The target is a GntR-family transcriptional regulator from Alphaproteobacteria, possibly a single domain of the protein.

Target sequence: MSLADQVSAALEKEIVLGELAPGLHLDEGSLADRFGTSRTPVREALARLAASGLVELRPRRGAAVAAIDDAAMAQRFEALAGLEGLCAYYAAERMTAEQRLALRDAHRRCRGPAESGELDRYDAADMIFHRLLMEGCRNDILIEQTIAVRRLVKPWRRLQLAGPGRIDAAWREHEAIVAAVAAGHAAEAERLTRAHVDHQGEAADKLLGEAARGGESQSMP

Its binding site brings together a helix bearing K13, V16 and L17, a stretch around L119, the segment from R158 to G165, and a region around L207. The binder is a 65-residue miniprotein with three helices.

Starting design: MKYDVDKMSDEELQELFAKIKKKLKKDNPKAHKEFLSSFYDIAQGDSKVKENFIKQLKKFVKYVE

Backbone model:
Amino acid sequence: MSLADQVSAALEKEIVLGELAPGLHLDEGSLADRFGTSRTPVREALARLAASGLVELRPRRGAAVAAIDDAAMAQRFEALAGLEGLCAYYAAERMTAEQRLALRDAHRRCRGPAESGELDRYDAADMIFHRLLMEGCRNDILIEQTIAVRRLVKPWRRLQLAGPGRIDAAWREHEAIVAAVAAGHAAEAERLTRAHVDHQGEAADKLLGEAARGGESQSMP
Amino acid sequence: MKYDVDKMSDEELQELFAKIKKKLKKDNPKAHKEFLSSFYDIAQGDSKVKENFIKQLKKFVKYVE
Repeated sequence: MSLADQVSAALEKEIVLGELAPGLHLDEGSLADRFGTSRTPVREALARLAASGLVELRPRRGAAVAAIDDAAMAQRFEALAGLEGLCAYYAAERMTAEQRLALRDAHRRCRGPAESGELDRYDAADMIFHRLLMEGCRNDILIEQTIAVRRLVKPWRRLQLAGPGRIDAAWREHEAIVAAVAAGHAAEAERLTRAHVDHQGEAADKLLGEAARGGESQSMP
Repeated sequence: MKYDVDKMSDEELQELFAKIKKKLKKDNPKAHKEFLSSFYDIAQGDSKVKENFIKQLKKFVKYVE
């Protein structure tokens, strides 16, 4: 694991768990000292965190922790649900016979990991499934935008699978999507995929969400 | 024990998780941090998720018993 990987993983955890407050300045020098490293891997880690929307990079001002409360997380999943739903709509209309077979096979390969509950294996197989579904829409603009928004949910995408029963439910949701795509039922494929992503957001919220209501502001010491 | 965590359904496990989280956030900030961190770490490991989720809940159920 590279130094940049270690710095990125540690900061991601602290941001996602609310230990680093929104707006907090992340000084490269201070982080390099903290992690016993040079500024180069720190800069790389901050760039990765910015790509996932966890920090904001500012010209000549370093980085700041992004304002990611429950509402911002919900908005990210809402946007993804719309985009992946639209991908599935067009996949049902446009996938070649070879692509439909590949999607079905990718779903079937998720079954073993789903039954064992081994999160690393399921997550790897799940990423292949979603990539094939997106590519099946055969619209490069839509694919590009969907990938960009998937980066914004990445910090929570893996976490939501840790919820009780979530992996089994996700596998069954994929099964329904595959059936709708195979049948060419575009509106149904869209509806099922949107619901699947909405369930991902709900699962993430149940694990790490906090009420972002009036008198319950979260502050860091 | 008030809770037989090993016999709980997925829905019951999620409800217990939420109950512990709410209680700790209100009453014990240190334990709240430890709680969230332990469940975050489950998602980063290679282990069987449900077994580890149950194991971690058992460590914290005392706060709502």

All structures and outcomes here are computed predictions, not laboratory measurements. Mutated residues are always the binder's, and the partners they touch are the target's.

## Variant 1: Helices 2 and 3

Problem: D41 forms a salt bridge with K13, A43 touches L159 and hydrogen-bonds through its backbone to R158, and F53 rests on P164 and L207. Is predicted binding preserved, improved or reduced following D41->Q + A43->L + F53->I?

Solution: Greatly reduced. The binder no longer has a reliable placement. Lost charge pairing, crowding at 43 or lost aromatic packing could each contribute.

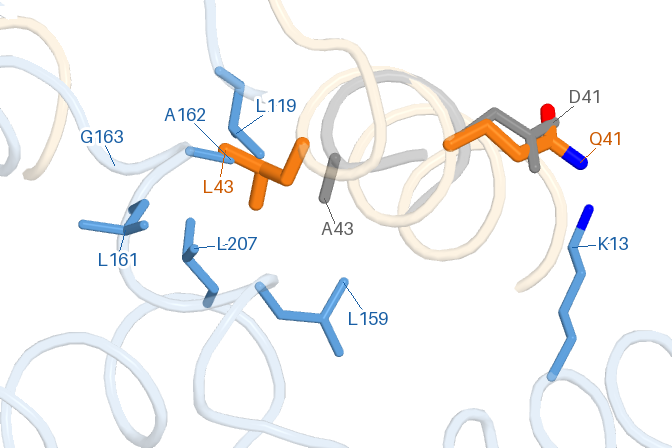
A43->L and D41->Q, overlaid on the earlier pose near target K13 and L159, with old side chains gray, new ones orange and target residues blue. Throughout, dashed lines are the polar contacts of just the one model drawn; the discussion ignores those that don't recur across predictions.

## Variant 2: Two aromatics

Problem: Y40 lies against K13, V16 and L17, and F53 against P164 and L207. Is Y40->F + F53->I predicted to bind less or more avidly than the running best?

Solution: Less avidly. F40 exchanges L17 for E12 and L159, while I53 exchanges L207 for A162. The missing hydroxyl or the smaller side chain at 53 may be responsible.

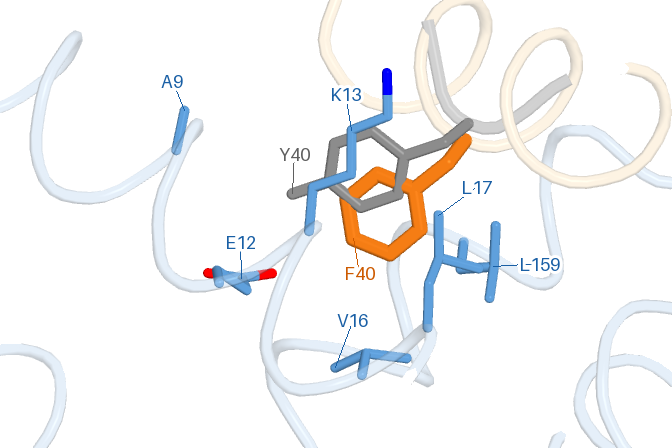
Y40->F beside target E12, K13, V16 and L159.

## Variant 3: Positions 18 and 44

Problem: A18 has no consistent partner, and Q44 only grazes R158. Would A18->I + Q44->M tighten or loosen the modelled grip?

Solution: Tighten it, making this the running best. I18 meets K206, M44 lies on R158 and L159, and binder F39 gains L159, A162 and L208. Lysine and arginine have greasy stems, which probably suit these nonpolar replacements.

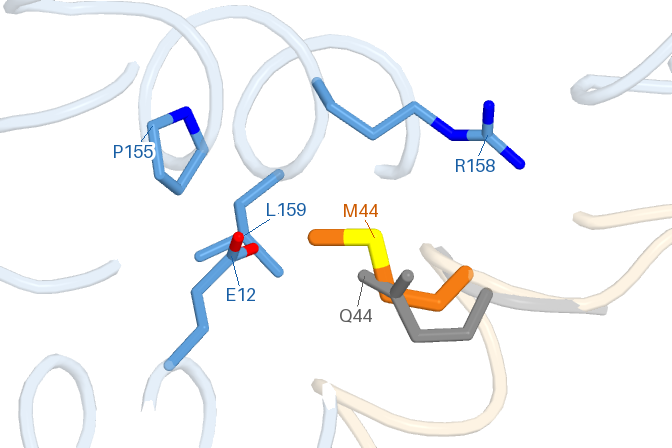
Q44->M beside target P155, R158 and L159.

## Variant 4: Positions 39 and 49

Problem: F39 touches L159, A162, L207 and L208. V49 touches L119 and A162, with a backbone hydrogen bond to G117. How does F39->Y + V49->M affect predicted recognition?

Solution: Recognition suffers. Y39 hydrogen-bonds to the backbone of L159 and G163 but loses L207. M49 reaches I167 but loses the backbone bond. The new contacts apparently fail to repay the old.

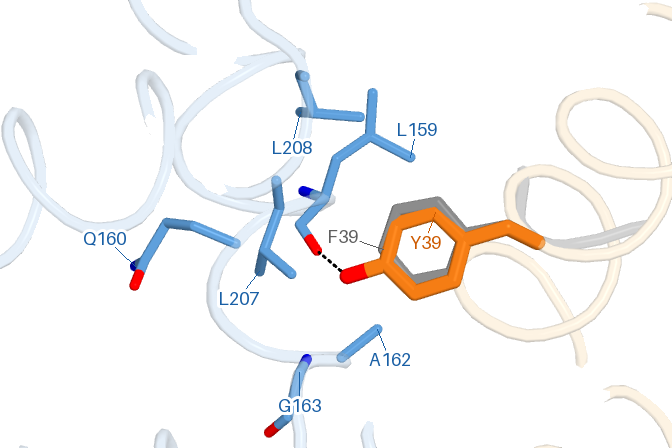
F39->Y among target L159, G163, L207 and L208.

## Variant 5: Larger rings

Problem: I18 sits against K206, and K33 against E19. What happens to predicted binding with I18->W + K33->Y?

Solution: It is reduced. W18 merely brushes K206 and G209, while Y33 touches L17 and E19. Tryptophan may fit poorly, and tyrosine removes a positive charge beside an acid.

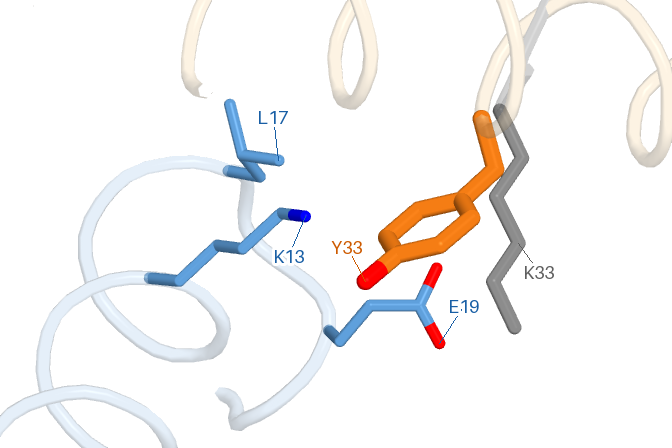
K33->Y near target L17 and E19.

## Variant 6: Positions 21 and 36

Problem: K21 hydrogen-bonds to the backbone of K206, L207 and G209, while L36 grazes L17. Should we expect K21->M + L36->V to bind less or more avidly?

Solution: About equally avidly, so the running best stays. M21 trades its hydrogen bonds for packing on A211 and A212, and V36 meets L17 and A212. Gains and losses may cancel.

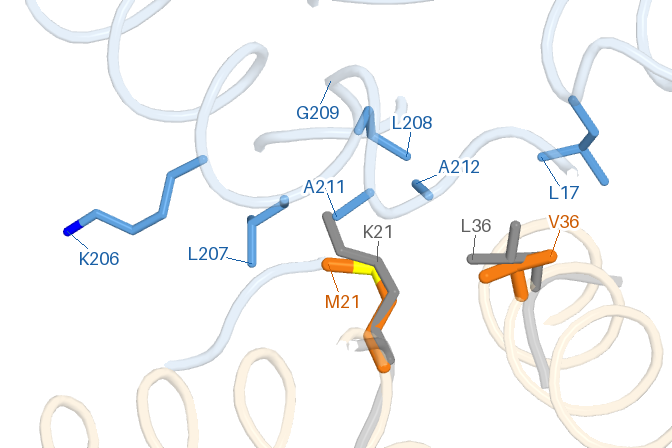
K21->M and L36->V near target L17, L207, A211 and A212.

## Variant 7: Helix 1 and a loop

Problem: Q14 skims P164, K206 and L207, K22 has no regular partner, and D46 lies against D120. Would Q14->V + K22->R + D46->K tighten or loosen the predicted grip?

Solution: Tighten it, and all three mutations carry forward. V14 settles on P164, R22 grazes R213, and K46 touches D120 without a salt bridge. Removing an acid from beside another acid plausibly helps, though no mutation is tested alone.

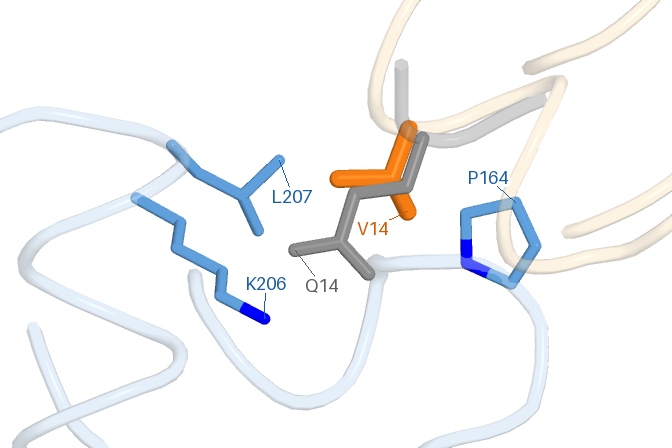
Q14->V near target P164, K206 and L207.

## Variant 8: Conservative swaps

Problem: F17 rests on L207, while K25 and D41 form salt bridges with E210 and K13. What does F17->L + K25->R + D41->E do to modelled recognition?

Solution: Recognition suffers badly. All three keep their partners, although binder F39 loses L159. The contacts do not explain so large a drop.

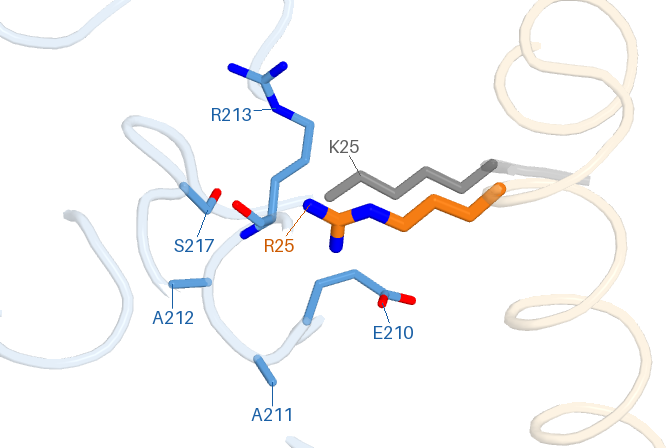
K25->R near target E210 and R213.

## Variant 9: Positions 36 and 47

Problem: L36 now touches L17, and loop residue S47 skims G117, E118 and L119. Is predicted binding preserved, improved or reduced by L36->M + S47->G?

Solution: Improved, giving a new running best. M36 keeps L17, G47 remains peripheral, and binder M44 gains a backbone hydrogen bond to R158. Added flexibility may let helix 2 settle better.

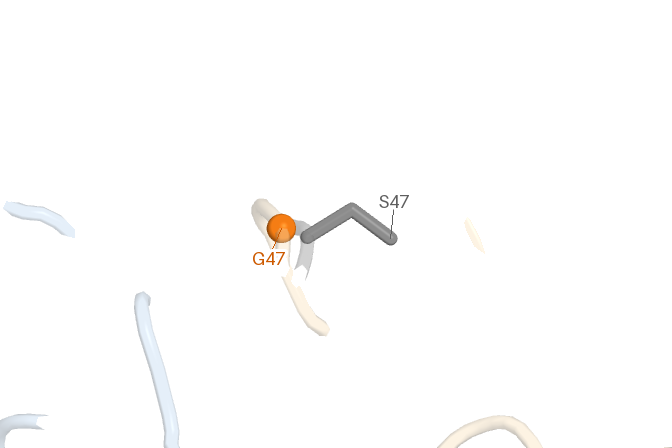
S47->G, with no target residue close enough to draw.

## Variant 10: Two phenylalanines

Problem: F39 contacts L159, A162, L207 and L208, and F53 covers P164. Is F39->K + F53->Y expected to bind less or more avidly?

Solution: Far less avidly. K39 hydrogen-bonds to the A162 backbone but packs only against L207, while Y53 touches G163 and P164. Binder residues 36, 44 and 46 also lose contacts. Placing a charge among leucines is a likely cost.

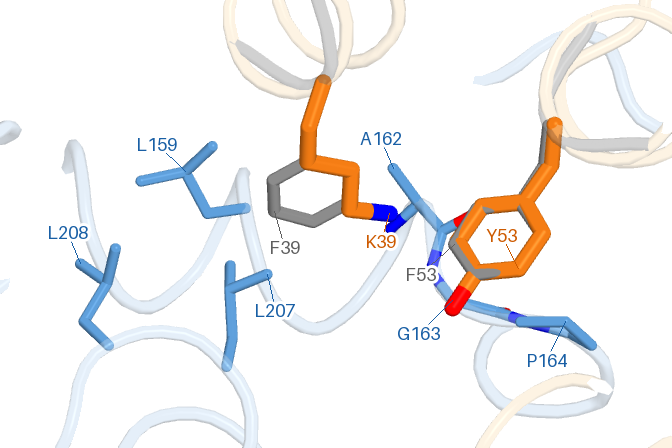
F39->K and F53->Y near target A162, P164 and L207.

## Variant 11: Positions 21 and 39

Problem: K21 bonds to the backbone around L207, and F39 occupies the neighbouring leucine patch. Would K21->Q + F39->I tighten or loosen the computed grip?

Solution: Loosen it. Q21 only grazes L207, I39 only grazes L159, and binder K25 loses its salt bridge to E210. Both replacements may lack the necessary reach.

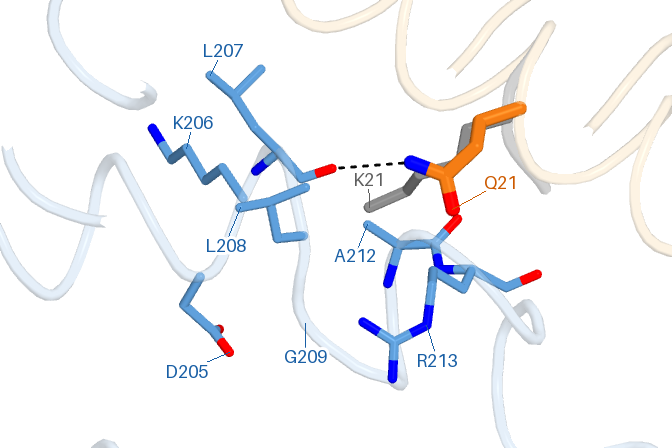
K21->Q near target K206, L207 and G209.

## Variant 12: Positions 17 and 44

Problem: F17 touches L207, while M44 spans P155, R158 and L159. How does F17->L + M44->Q affect predicted recognition?

Solution: Recognition suffers. L17 of the binder keeps L207, but Q44 retains only the backbone bond to R158, and binder F39 loses L159 and A162. Together with variant 3, this suggests that 44 prefers a nonpolar side chain.

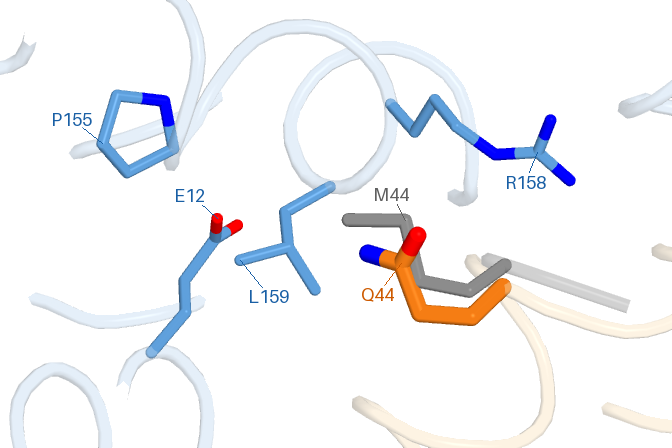
M44->Q beside target P155, R158 and L159.

## Variant 13: Along helix 2

Problem: M36 rests on L17, and F39 on A162 and three leucines. Where does M36->Y + F39->Q leave predicted binding?

Solution: Reduced. Y36 adds L208, but Q39 scarcely reaches L159, and binder Y40 loses L17. A polar amide probably cannot replace the ring's packing.

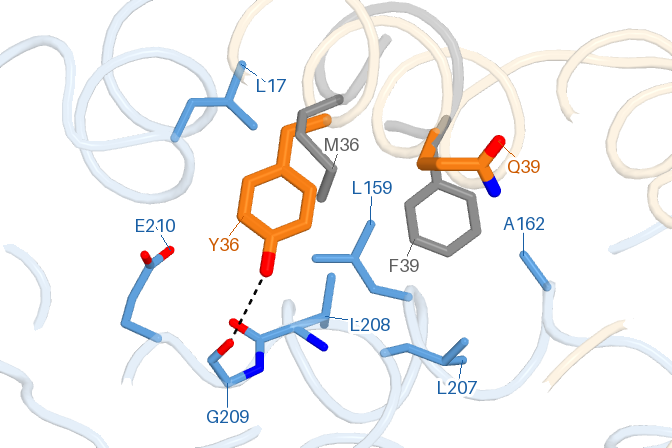
M36->Y and F39->Q near target L17, L159 and L208.

## Variant 14: Positions 10 and 44

Problem: D10 touches P164 and G165, and M44 covers P155, R158 and L159. Is D10->E + M44->F modelled to bind less or more avidly?

Solution: About equally avidly, and neither mutation is kept. Both retain their packing partners, though F44 lacks the backbone bond to R158. This surface seems to accept either large nonpolar residue.

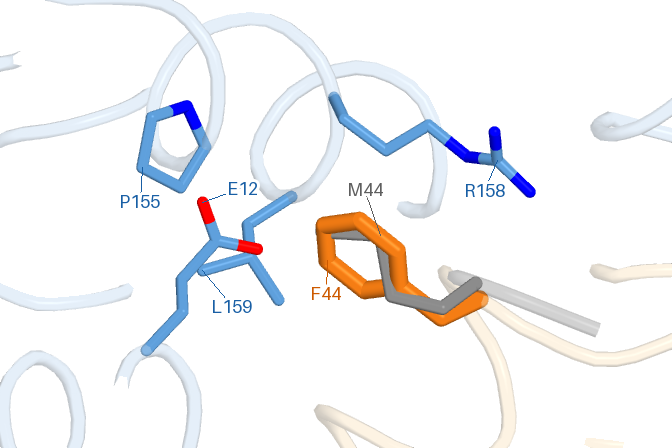
M44->F against target P155, R158 and L159.

## Variant 15: Positions 17 and 40

Problem: F17 touches L207. Y40 hydrogen-bonds to E12 and contacts K13, V16, L17 and L159. Would F17->L + Y40->W tighten or loosen the predicted grip?

Solution: Loosen it. The new leucine keeps L207, while W40 adds P155 but loses the hydrogen bond. That loss may matter, although F17->L, present in two earlier setbacks, is also suspect.

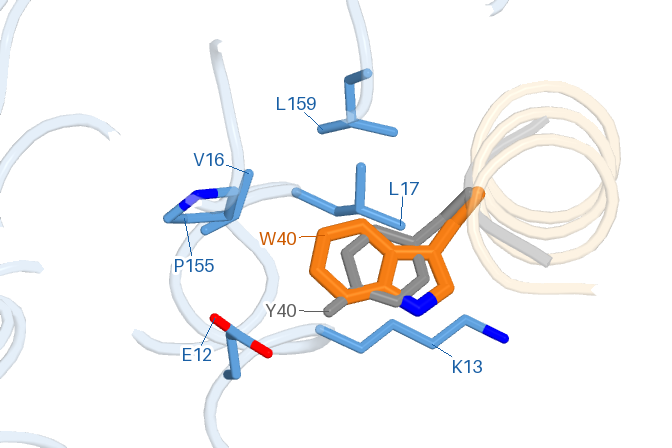
Y40->W among target E12, K13, V16 and P155.

## Variant 16: Positions 37 and 53

Problem: S37 hydrogen-bonds to K13, and F53 lies on P164. What is the effect of S37->W + F53->S on computed recognition?

Solution: Recognition suffers. W37 spreads over K13, E14, L17 and E19 without the hydrogen bond, and S53 hardly reaches P164. The extra bulk at 37 seemingly cannot offset those losses.

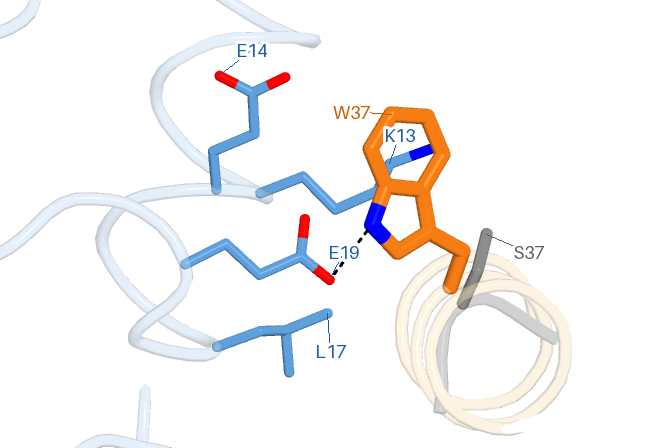
S37->W near target K13, E14, L17 and E19.

## What this target wants

Variant 9 is the overall best, with a confidently modelled interface and far better predicted binding than the start. It carries Q14->V + A18->I + K22->R + L36->M + Q44->M + D46->K + S47->G.

Final design: MKYDVDKMSDEELVELFIKIKRKLKKDNPKAHKEFMSSFYDIAMGKGKVKENFIKQLKKFVKYVE

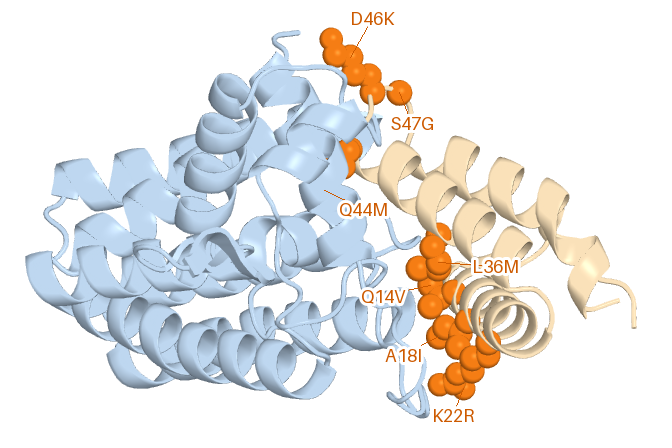
The final complex, with the target pale blue, the binder pale orange and mutated side chains as orange spheres.

Because mutations always come in groups, preferences at single positions remain inferences. The predictions favor a nonpolar centre: binder F39 against target L159, A162, L207 and L208, F17 against L207, and F53 against P164. Every variant replacing one of these phenylalanines fares worse. They also favor methionine or phenylalanine at binder 44, over target P155, R158 and L159, and medium-sized nonpolar residues at 14, 18 and 36.

Around that centre, the favored design has polar anchors: binder Y40 to target E12, S37 and D41 to K13, K25 to E210, and K21 to the backbone near L207, though methionine at 21 is tolerated alongside V36. It keeps binder A43 and V49, with their backbone bonds, and has lysine at 46 and glycine at 47 in the loop.

The predictions argue against polar or charged residues at binder 39 and against tryptophan at 18, 37 or 40. Even conservative swaps that keep their contacts can come with much weaker predicted binding.